A nanobody against a CBS domain-containing protein from Saprospirales

The starting design was a nanobody (VHH) of 115 residues, modelled against a CBS domain-containing protein from Saprospirales, on a largely helical surface bordered by loops. The target sequence may represent just one domain of that protein. All structures here were computed rather than measured, as was every verdict on whether a substitution strengthened, weakened or maintained binding.

Target sequence: MMNEKISTIMTTEVITVGPEDNLDHAKQLLEEHEVEHLPVVDDGKLVGILSYYDLWEVNKEFKEYSKVKVKEIMTRKVVHLEPNDKIGTATEVLLHNLFQAIPITDSDRNLVGIVTNLDILWYAYKKEYPKHYENFKYFK

Starting nanobody: EVQLVESGGGLVQAGESLRLSCAASGSTFSFYFTGWYRQPPGKQREGVAAISKRGVTYYAESVKGRFAISKANAKNTVYLQMNSLRPEDTAVYYCKVMSSDGTYWGQGTQVTVSS

Predicted starting complex, target first:
């Protein structure tokens, strides 16, 4: 059921960027880690989110990315949840969320994790088909 | 080196439909976004629609509900279905991809919508 806590499925090793980082660094992280989005953190605090779509929309040549800071194009109004929130709540937010991922913060807005559509899919798969999950988890 | 070839443009009357195709060749497995820009007569190039590697779609407000972007990964081809066309949709339509080594543009295909 989706009443379990987000903390049981969230990814805690989150790839992030700072608001003062240049877009070329952000692009490198997106490519290297094969993620579609990066939470933007300043001194541990969540201040925004950056996606491949933000890079596509900026419509600049890649060699110009060193002159553009993350804070100039990031989304500042970021939906986020806490580790003790329910997986069902995360699912509802993801169904309406443009970025396909939810940053997870503590009560002081420190970033502590991230939950993606894939995390929800693996959760549902594991709950309904645990023996199949054991066979396929190598591909996770 | 990525090469992009657009097709499907033409002259149509308002209210009709067209489907644009963008076939990609070269190093196509690293595409992060593929999409369409257009340049109306005498105006700057503007974004129309984009689709991410994972299939998430994005649209300019002026085309939402009328245009649909899709892709056929097996063919390295992106499609733009343009329904309920209006004279203001008249433009040269350019395919654009964002990949690991750069941004690439097609040559453009003309779409003309008469009233």
């Amino acid at each position: 059921m989706m009443n379990e806590k987000i903390s049981t499925i969230m990814t805690t090793e989150v790839i992030t960027v700072g608001p003062e980082d240049n877009l070329d660094h952000a692009k490198q992280l997106l490519e290297e880690h094969e993620v579609e989005h990066l939470p933007v953190v300043d001194d541990g605090k969540l201040v925004g989110i950056l996606s491949y779509y933000d890079l596509w929309e900026v419509n600049k040549e890649f060699k110009e990315y060193s002159k553009v800071k993350v804070k100039e194009i990031m989304t500042r109004k970021v939906v986020h949840l806490e580790p003790n929130d329910k997986i069902g709540t995360a699912t509802e937010v993801l169904l309406h969320n443009l970025f396909q991922a939810i940053p997870i913060t503590d009560s002081d807005r420190n970033l502590v994790g991230i939950v993606t559509n894939l995390d929800i899919l693996w959760y549902a798969y594991k709950k309904e088909y645990p023996k199949h999950y054991e066979n396929f988890k190598y591909f996770k | 080196e990525v090469q992009l070839v657009e097709s499907g443009g033409g002259l149509v009357q308002a209210g009709e439909s067209l489907r644009l195709s963008c076939a990609a060749s070269g190093s196509t497995f690293s595409f992060y976004f593929t999409g369409w820009y257009r340049q109306p007569p005498g105006k700057q190039r503007e974004g129309v629609a984009a689709i991410s590697k994972r299939g998430v779609t994005y649209y300019a407000e002026s085309v939402k509900g009328r245009f649909a972007i899709s892709k056929a990964n097996a063919k390295n081809t992106v499609y733009l279905q343009m329904n309920s066309l209006r004279p203001e949709d008249t433009a040269v339509y350019y395919c654009k991809v964002m990949s690991s080594d750069g941004t690439y543009w097609g040559q453009g295909t003309q779409v003309t919508v008469s009233s």

Residues are numbered sequentially along each chain, without an antibody numbering scheme. At the centre of the site was a target helix carrying Tyr52, Tyr53, Leu55 and Trp56. The binder's Phe33, in CDR1, lay across the aromatic residues of this helix, while its Ala50, framework Tyr37 and CDR3 Lys96 gathered around Trp56. Lys96 also hydrogen-bonded to the backbone of Trp56 and to the target's Asn59. Nearby, the binder's Met98 reached Tyr52, Leu55 and Phe62 of the target, and its Tyr32 rested against Glu31 and Tyr52. CDR2 covered a more polar edge, with Ser52 and Arg54 at the target's Glu36, Val56 at Gln100 and Tyr58 at Tyr53.

Each variant was made from, and compared with, the best design up to that point, called the working design.

The first variant had isoleucine in place of the binder's Ala50, whose methyl group sat against the target's Trp56. In silico, its affinity declined relative to the starting design. The nanobody could no longer be placed reliably on the target, so there were no new contacts to interpret. Probably the space beside the indole ring suited a methyl group but not a larger, branched side chain. Alanine was retained.

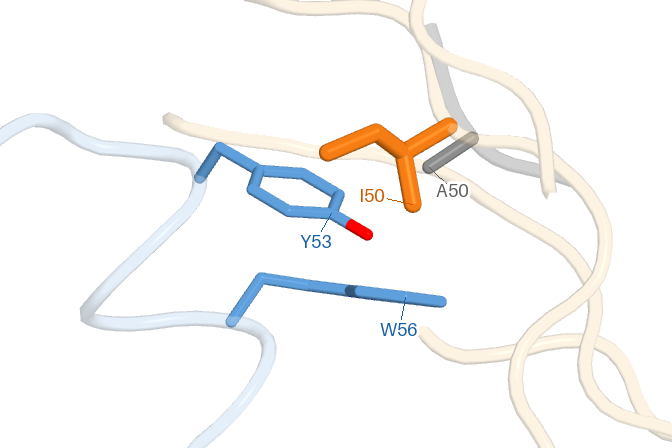
Isoleucine in place of Ala50 near the target's Tyr53 and Trp56, with the old side chain in gray, the new one in orange and target residues in blue. These views use one predicted model apiece and draw its polar contacts as dashes; the description keeps to bonds found in a majority of the models.

Next came asparagine in place of Thr103 in CDR3, where the threonine only grazed the target's Phe62. Compared with the working design, this produced tighter predicted binding. Asn103 hydrogen-bonded to the backbone of the target's Lys60, and the binder's Trp105 came into contact with Asn59. Across the interface, the binder's Ser52 lost its bond to Glu36 and its Val56 left Gln100. An amide reaches slightly farther than threonine's hydroxyl, which may have let it fasten CDR3 to the target loop and outweigh those losses. This variant became the working design.

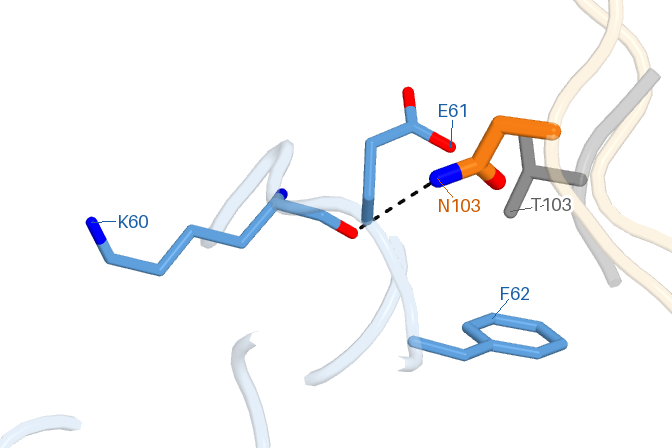
Asparagine in place of Thr103, with the target's Lys60, Glu61 and Phe62.

Also in CDR3, arginine was tried in place of Ser100, which hydrogen-bonded through its backbone to the target's Lys27. Against the working design, the substitution was predicted to leave binding about the same. Arg100 merely brushed the target's Lys27, Glu31 and Phe62, and formed no salt bridge to the glutamate. The position seemed peripheral enough to accept a long side chain without gaining from it, and serine stayed.

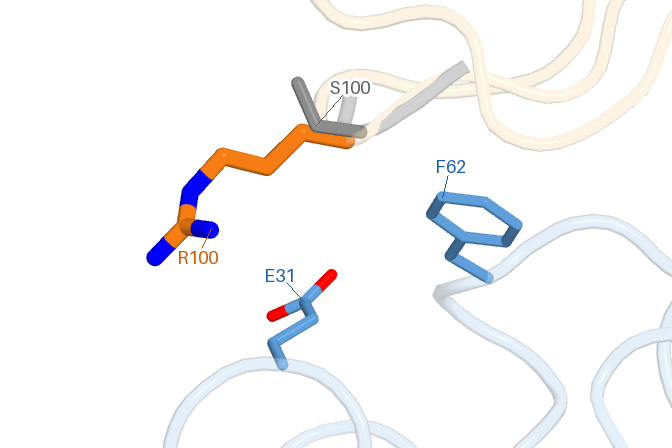
Arginine in place of Ser100, with the target's Glu31 and Phe62.

The following variant put tryptophan in place of the binder's Tyr58, which leaned on the target's Tyr53. With this substitution, the complex was predicted to form far less readily. The modelling gave no dependable binding arrangement. Although both residues are aromatic, an indole is broader than a phenol and lacks its hydroxyl, so it may not have fitted the space beside Tyr53. The variant was set aside.

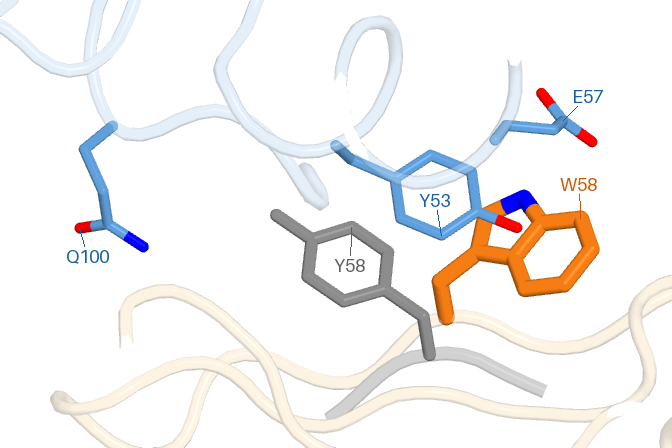
Tryptophan in place of Tyr58, with the target's Tyr53, Glu57 and Gln100.

Serine was then put in place of the binder's Phe33, the ring spanning the target's Tyr52, Tyr53 and Trp56. The computed affinity fell far below that of the working design. Here too, the nanobody's position on the target became uncertain. A small polar side chain would leave much of that aromatic patch uncovered, presumably removing hydrophobic contact at the heart of the interface. Phenylalanine remained in the working design.

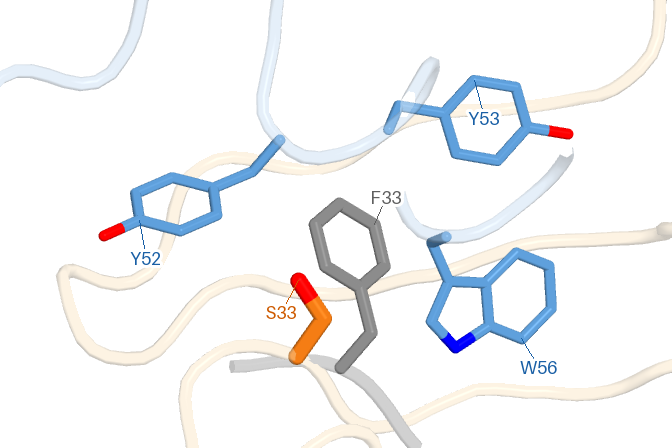
Serine in place of Phe33, with the target's Tyr52, Tyr53 and Trp56.

In CDR2, glycine was tested in place of Arg54, which at this stage lay along the target's Glu36 and formed a salt bridge with it. Modelled binding was roughly equivalent to that of the working design. Gly54 had no persistent contact with the target, while the binder's Val56 regained its contact with Gln100. A salt bridge at the edge of an interface competes with water and costs side-chain freedom, so its net contribution may have been small. Arginine was kept.

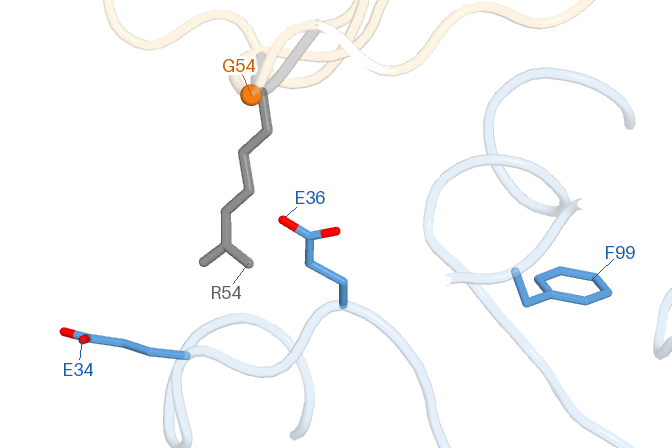
Glycine in place of Arg54, with the target's Glu34, Glu36 and Phe99.

Another variant carried arginine in place of Tyr32 in CDR1. The tyrosine hydrogen-bonded to the target's Glu31 and rested against both that residue and Tyr52. The substitution was predicted to make the nanobody a better binder. Arg32 kept the contact with Tyr52 but showed no bond to Glu31 in this model, so the direct contacts did not explain the gain. A positive charge near the target's acidic Glu31, Glu34 and Glu36 may have helped at longer range. Arg32 joined Asn103 in the working design.

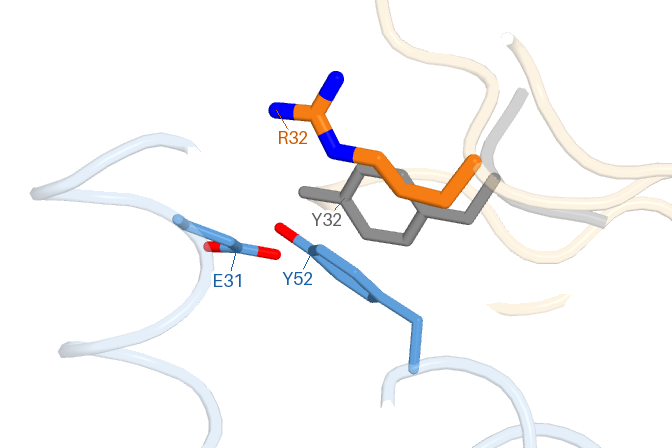
Arginine in place of Tyr32, with the target's Glu31 and Tyr52.

Glycine in place of the binder's Arg54 was tried again on this new background, where the arginine still lay against the target's Glu36 and paired with its charge. The complex was predicted to form about as readily as before. Glycine again made no lasting contact, and this time nothing was gained elsewhere, which strengthened the inference that the salt bridge was dispensable. The working design did not change.

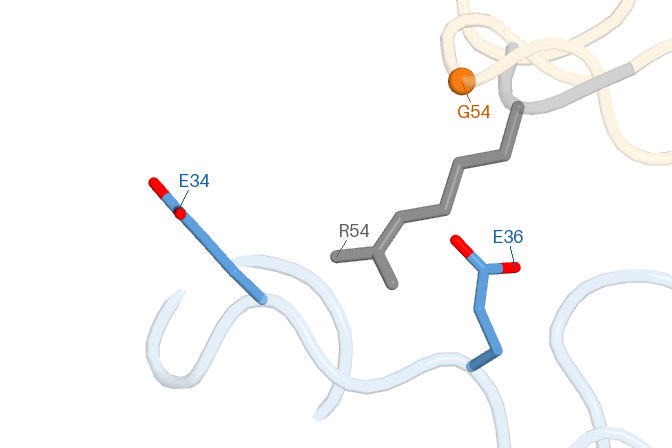
Glycine in place of Arg54, with the target's Glu34 and Glu36.

Back in CDR3, glutamine went in place of Asn103, the residue bonded to the backbone of the target's Lys60. In silico, this variant's affinity was on par with the working design. Gln103 preserved the hydrogen bond and also lay against the target's Phe62. The amide's bond to the backbone was probably what counted, with the extra methylene and its contact adding little. Asparagine was carried forward.

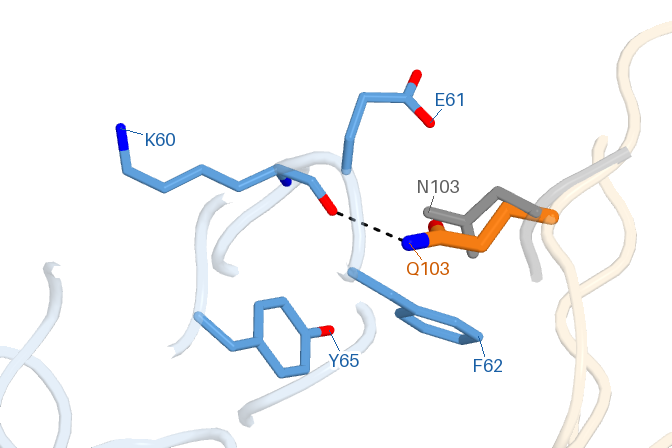
Glutamine in place of Asn103, with the target's Lys60, Glu61, Phe62 and Tyr65.

Histidine was then tried in place of the binder's Arg54, the salt-bridge partner of the target's Glu36. Predicted binding was comparable to that of the working design. His54 made only a glancing contact with Glu36. As with glycine, the ion pair disappeared at no evident cost, suggesting that this position depended little on size or charge. Arg54 stayed.

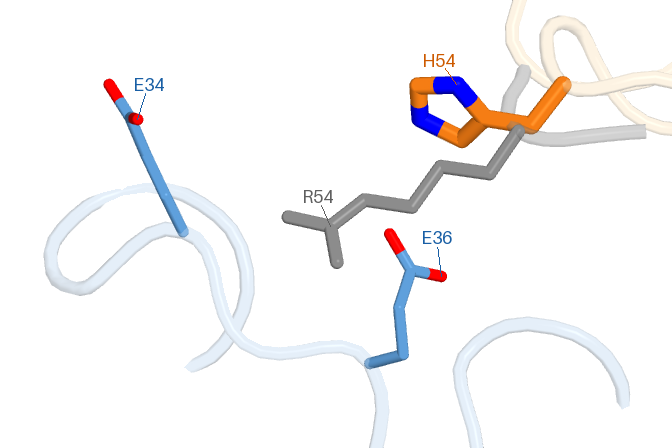
Histidine in place of Arg54, with the target's Glu34 and Glu36.

The next substitution was tyrosine in place of Asp101, a CDR3 residue that scarcely reached the target's Phe62. It was expected to leave the nanobody essentially unchanged as a binder. Tyr101 was just as marginally engaged with Phe62, although the binder's Arg32 formed a salt bridge with the target's Glu31 in this model. Putting an aromatic residue near another evidently did not ensure that the rings would meet usefully. Aspartate was retained.

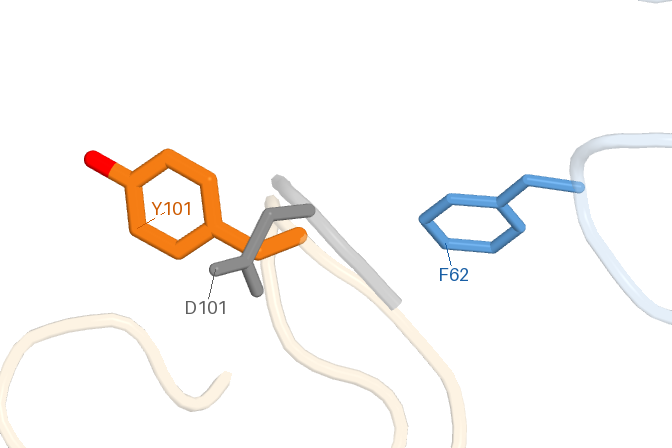
Tyrosine in place of Asp101, with the target's Phe62.

At the centre of the interface, isoleucine was put in place of the binder's Phe33, which still covered the target's Tyr52, Tyr53 and Trp56. With this substitution, the modelled complex formed more readily. Ile33 touched the same residues, and contacts appeared around it: the binder's Arg32 formed a salt bridge with Glu31, its Tyr37 hydrogen-bonded to the backbone of Glu57, and its Ala50 reached Tyr53. A smaller hydrophobic side chain may have let the surfaces settle closer while still covering the patch that serine would have left bare. Ile33 entered the working design.

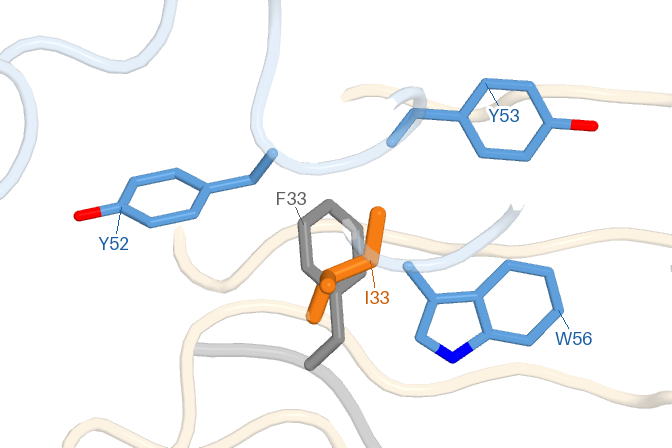
Isoleucine in place of Phe33, with the target's Tyr52, Tyr53 and Trp56.

Arginine was next tested in place of the binder's Ser52, which in the working design was once more hydrogen-bonded to the target's Glu36. The calculated affinity declined sharply. Arg52 did form a salt bridge with Glu36, and it lay against the target's Tyr52. However, hydrogen bonds were lost from the binder's Arg54 to the backbone of Glu34, from its Tyr58 to His37, and from the backbone of its Lys96 to Trp56. The long side chain probably pushed its neighbours out of position, costing much more than the ion pair returned. Serine was kept.

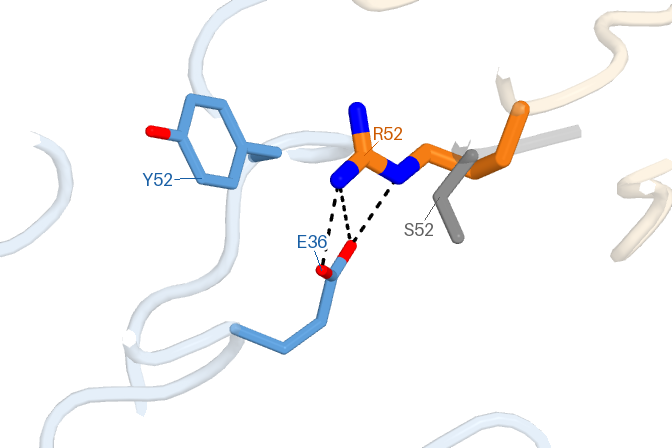
Arginine in place of Ser52, with the target's Glu36 and Tyr52.

In CDR3, leucine was tried in place of Met98, which by then touched the target's Tyr52, Leu55, Trp56 and Phe62. This gave tighter predicted binding than the working design. Leu98 held on to Leu55, Trp56 and Phe62 but gave up Tyr52, and the binder's Arg54 gained a contact with Gln100. Leucine is shorter and less flexible than methionine, so it may have filled this hydrophobic recess with less loss of freedom. The substitution was adopted.

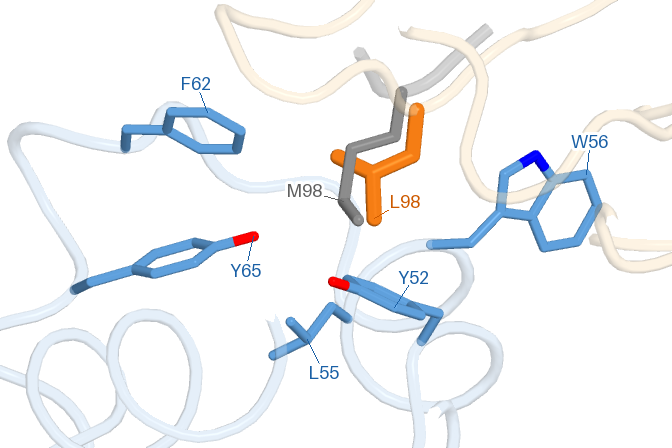
Leucine in place of Met98, with the target's Tyr52, Leu55, Trp56, Phe62 and Tyr65.

Methionine was then put in place of the binder's Ile33, which sat against the target's Tyr52, Tyr53 and Trp56. The variant was predicted to bind about as well as the working design. Met33 contacted the same aromatic residues. This suggested that the position called for a medium-sized hydrophobic side chain, whether branched or not. Isoleucine stayed.

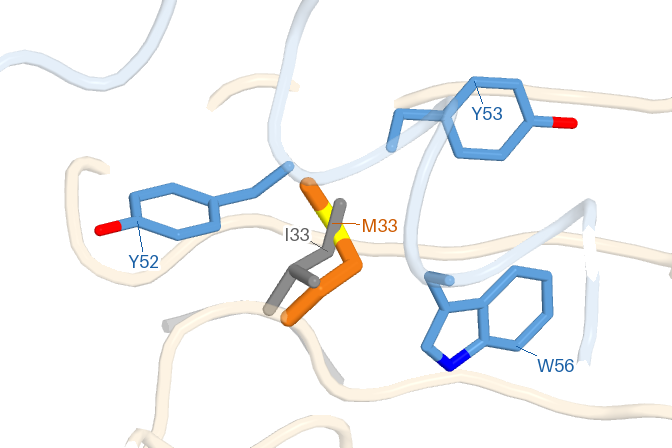
Methionine in place of Ile33, with the target's Tyr52, Tyr53 and Trp56.

The best design overall thus had arginine in place of Tyr32, isoleucine in place of Phe33, leucine in place of Met98 and asparagine in place of Thr103. It was predicted to bind far better than the starting nanobody, and its interface was modelled with confidence.

Final nanobody: EVQLVESGGGLVQAGESLRLSCAASGSTFSFRITGWYRQPPGKQREGVAAISKRGVTYYAESVKGRFAISKANAKNTVYLQMNSLRPEDTAVYYCKVLSSDGNYWGQGTQVTVSS

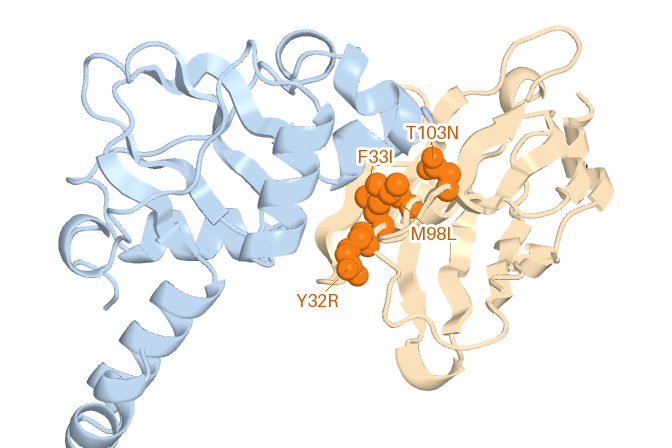
The whole final complex, with the target in pale blue, the binder in pale orange and the side chains that differ from the start as orange spheres.

For this target, the predictions favored a close hydrophobic fit around its Tyr52, Tyr53, Leu55, Trp56 and Phe62. On the binder, that meant isoleucine or methionine at position 33, leucine at 98 and a small alanine at 50, with Tyr37 and Lys96 lying against Trp56 and hydrogen-bonding to the target backbone. Around this core, they favored arginine at 32 near the target's Glu31, asparagine or glutamine at 103 to reach the backbone of Lys60, serine at 52 for Glu36, and tyrosine at 58 for Tyr53 and His37. Binder positions 54, 100 and 101 tolerated the replacements tried but gained nothing from them. The changes to avoid, on these predictions, were a small polar residue at 33 and added bulk at 50, 52 or 58, even when it brought a new salt bridge.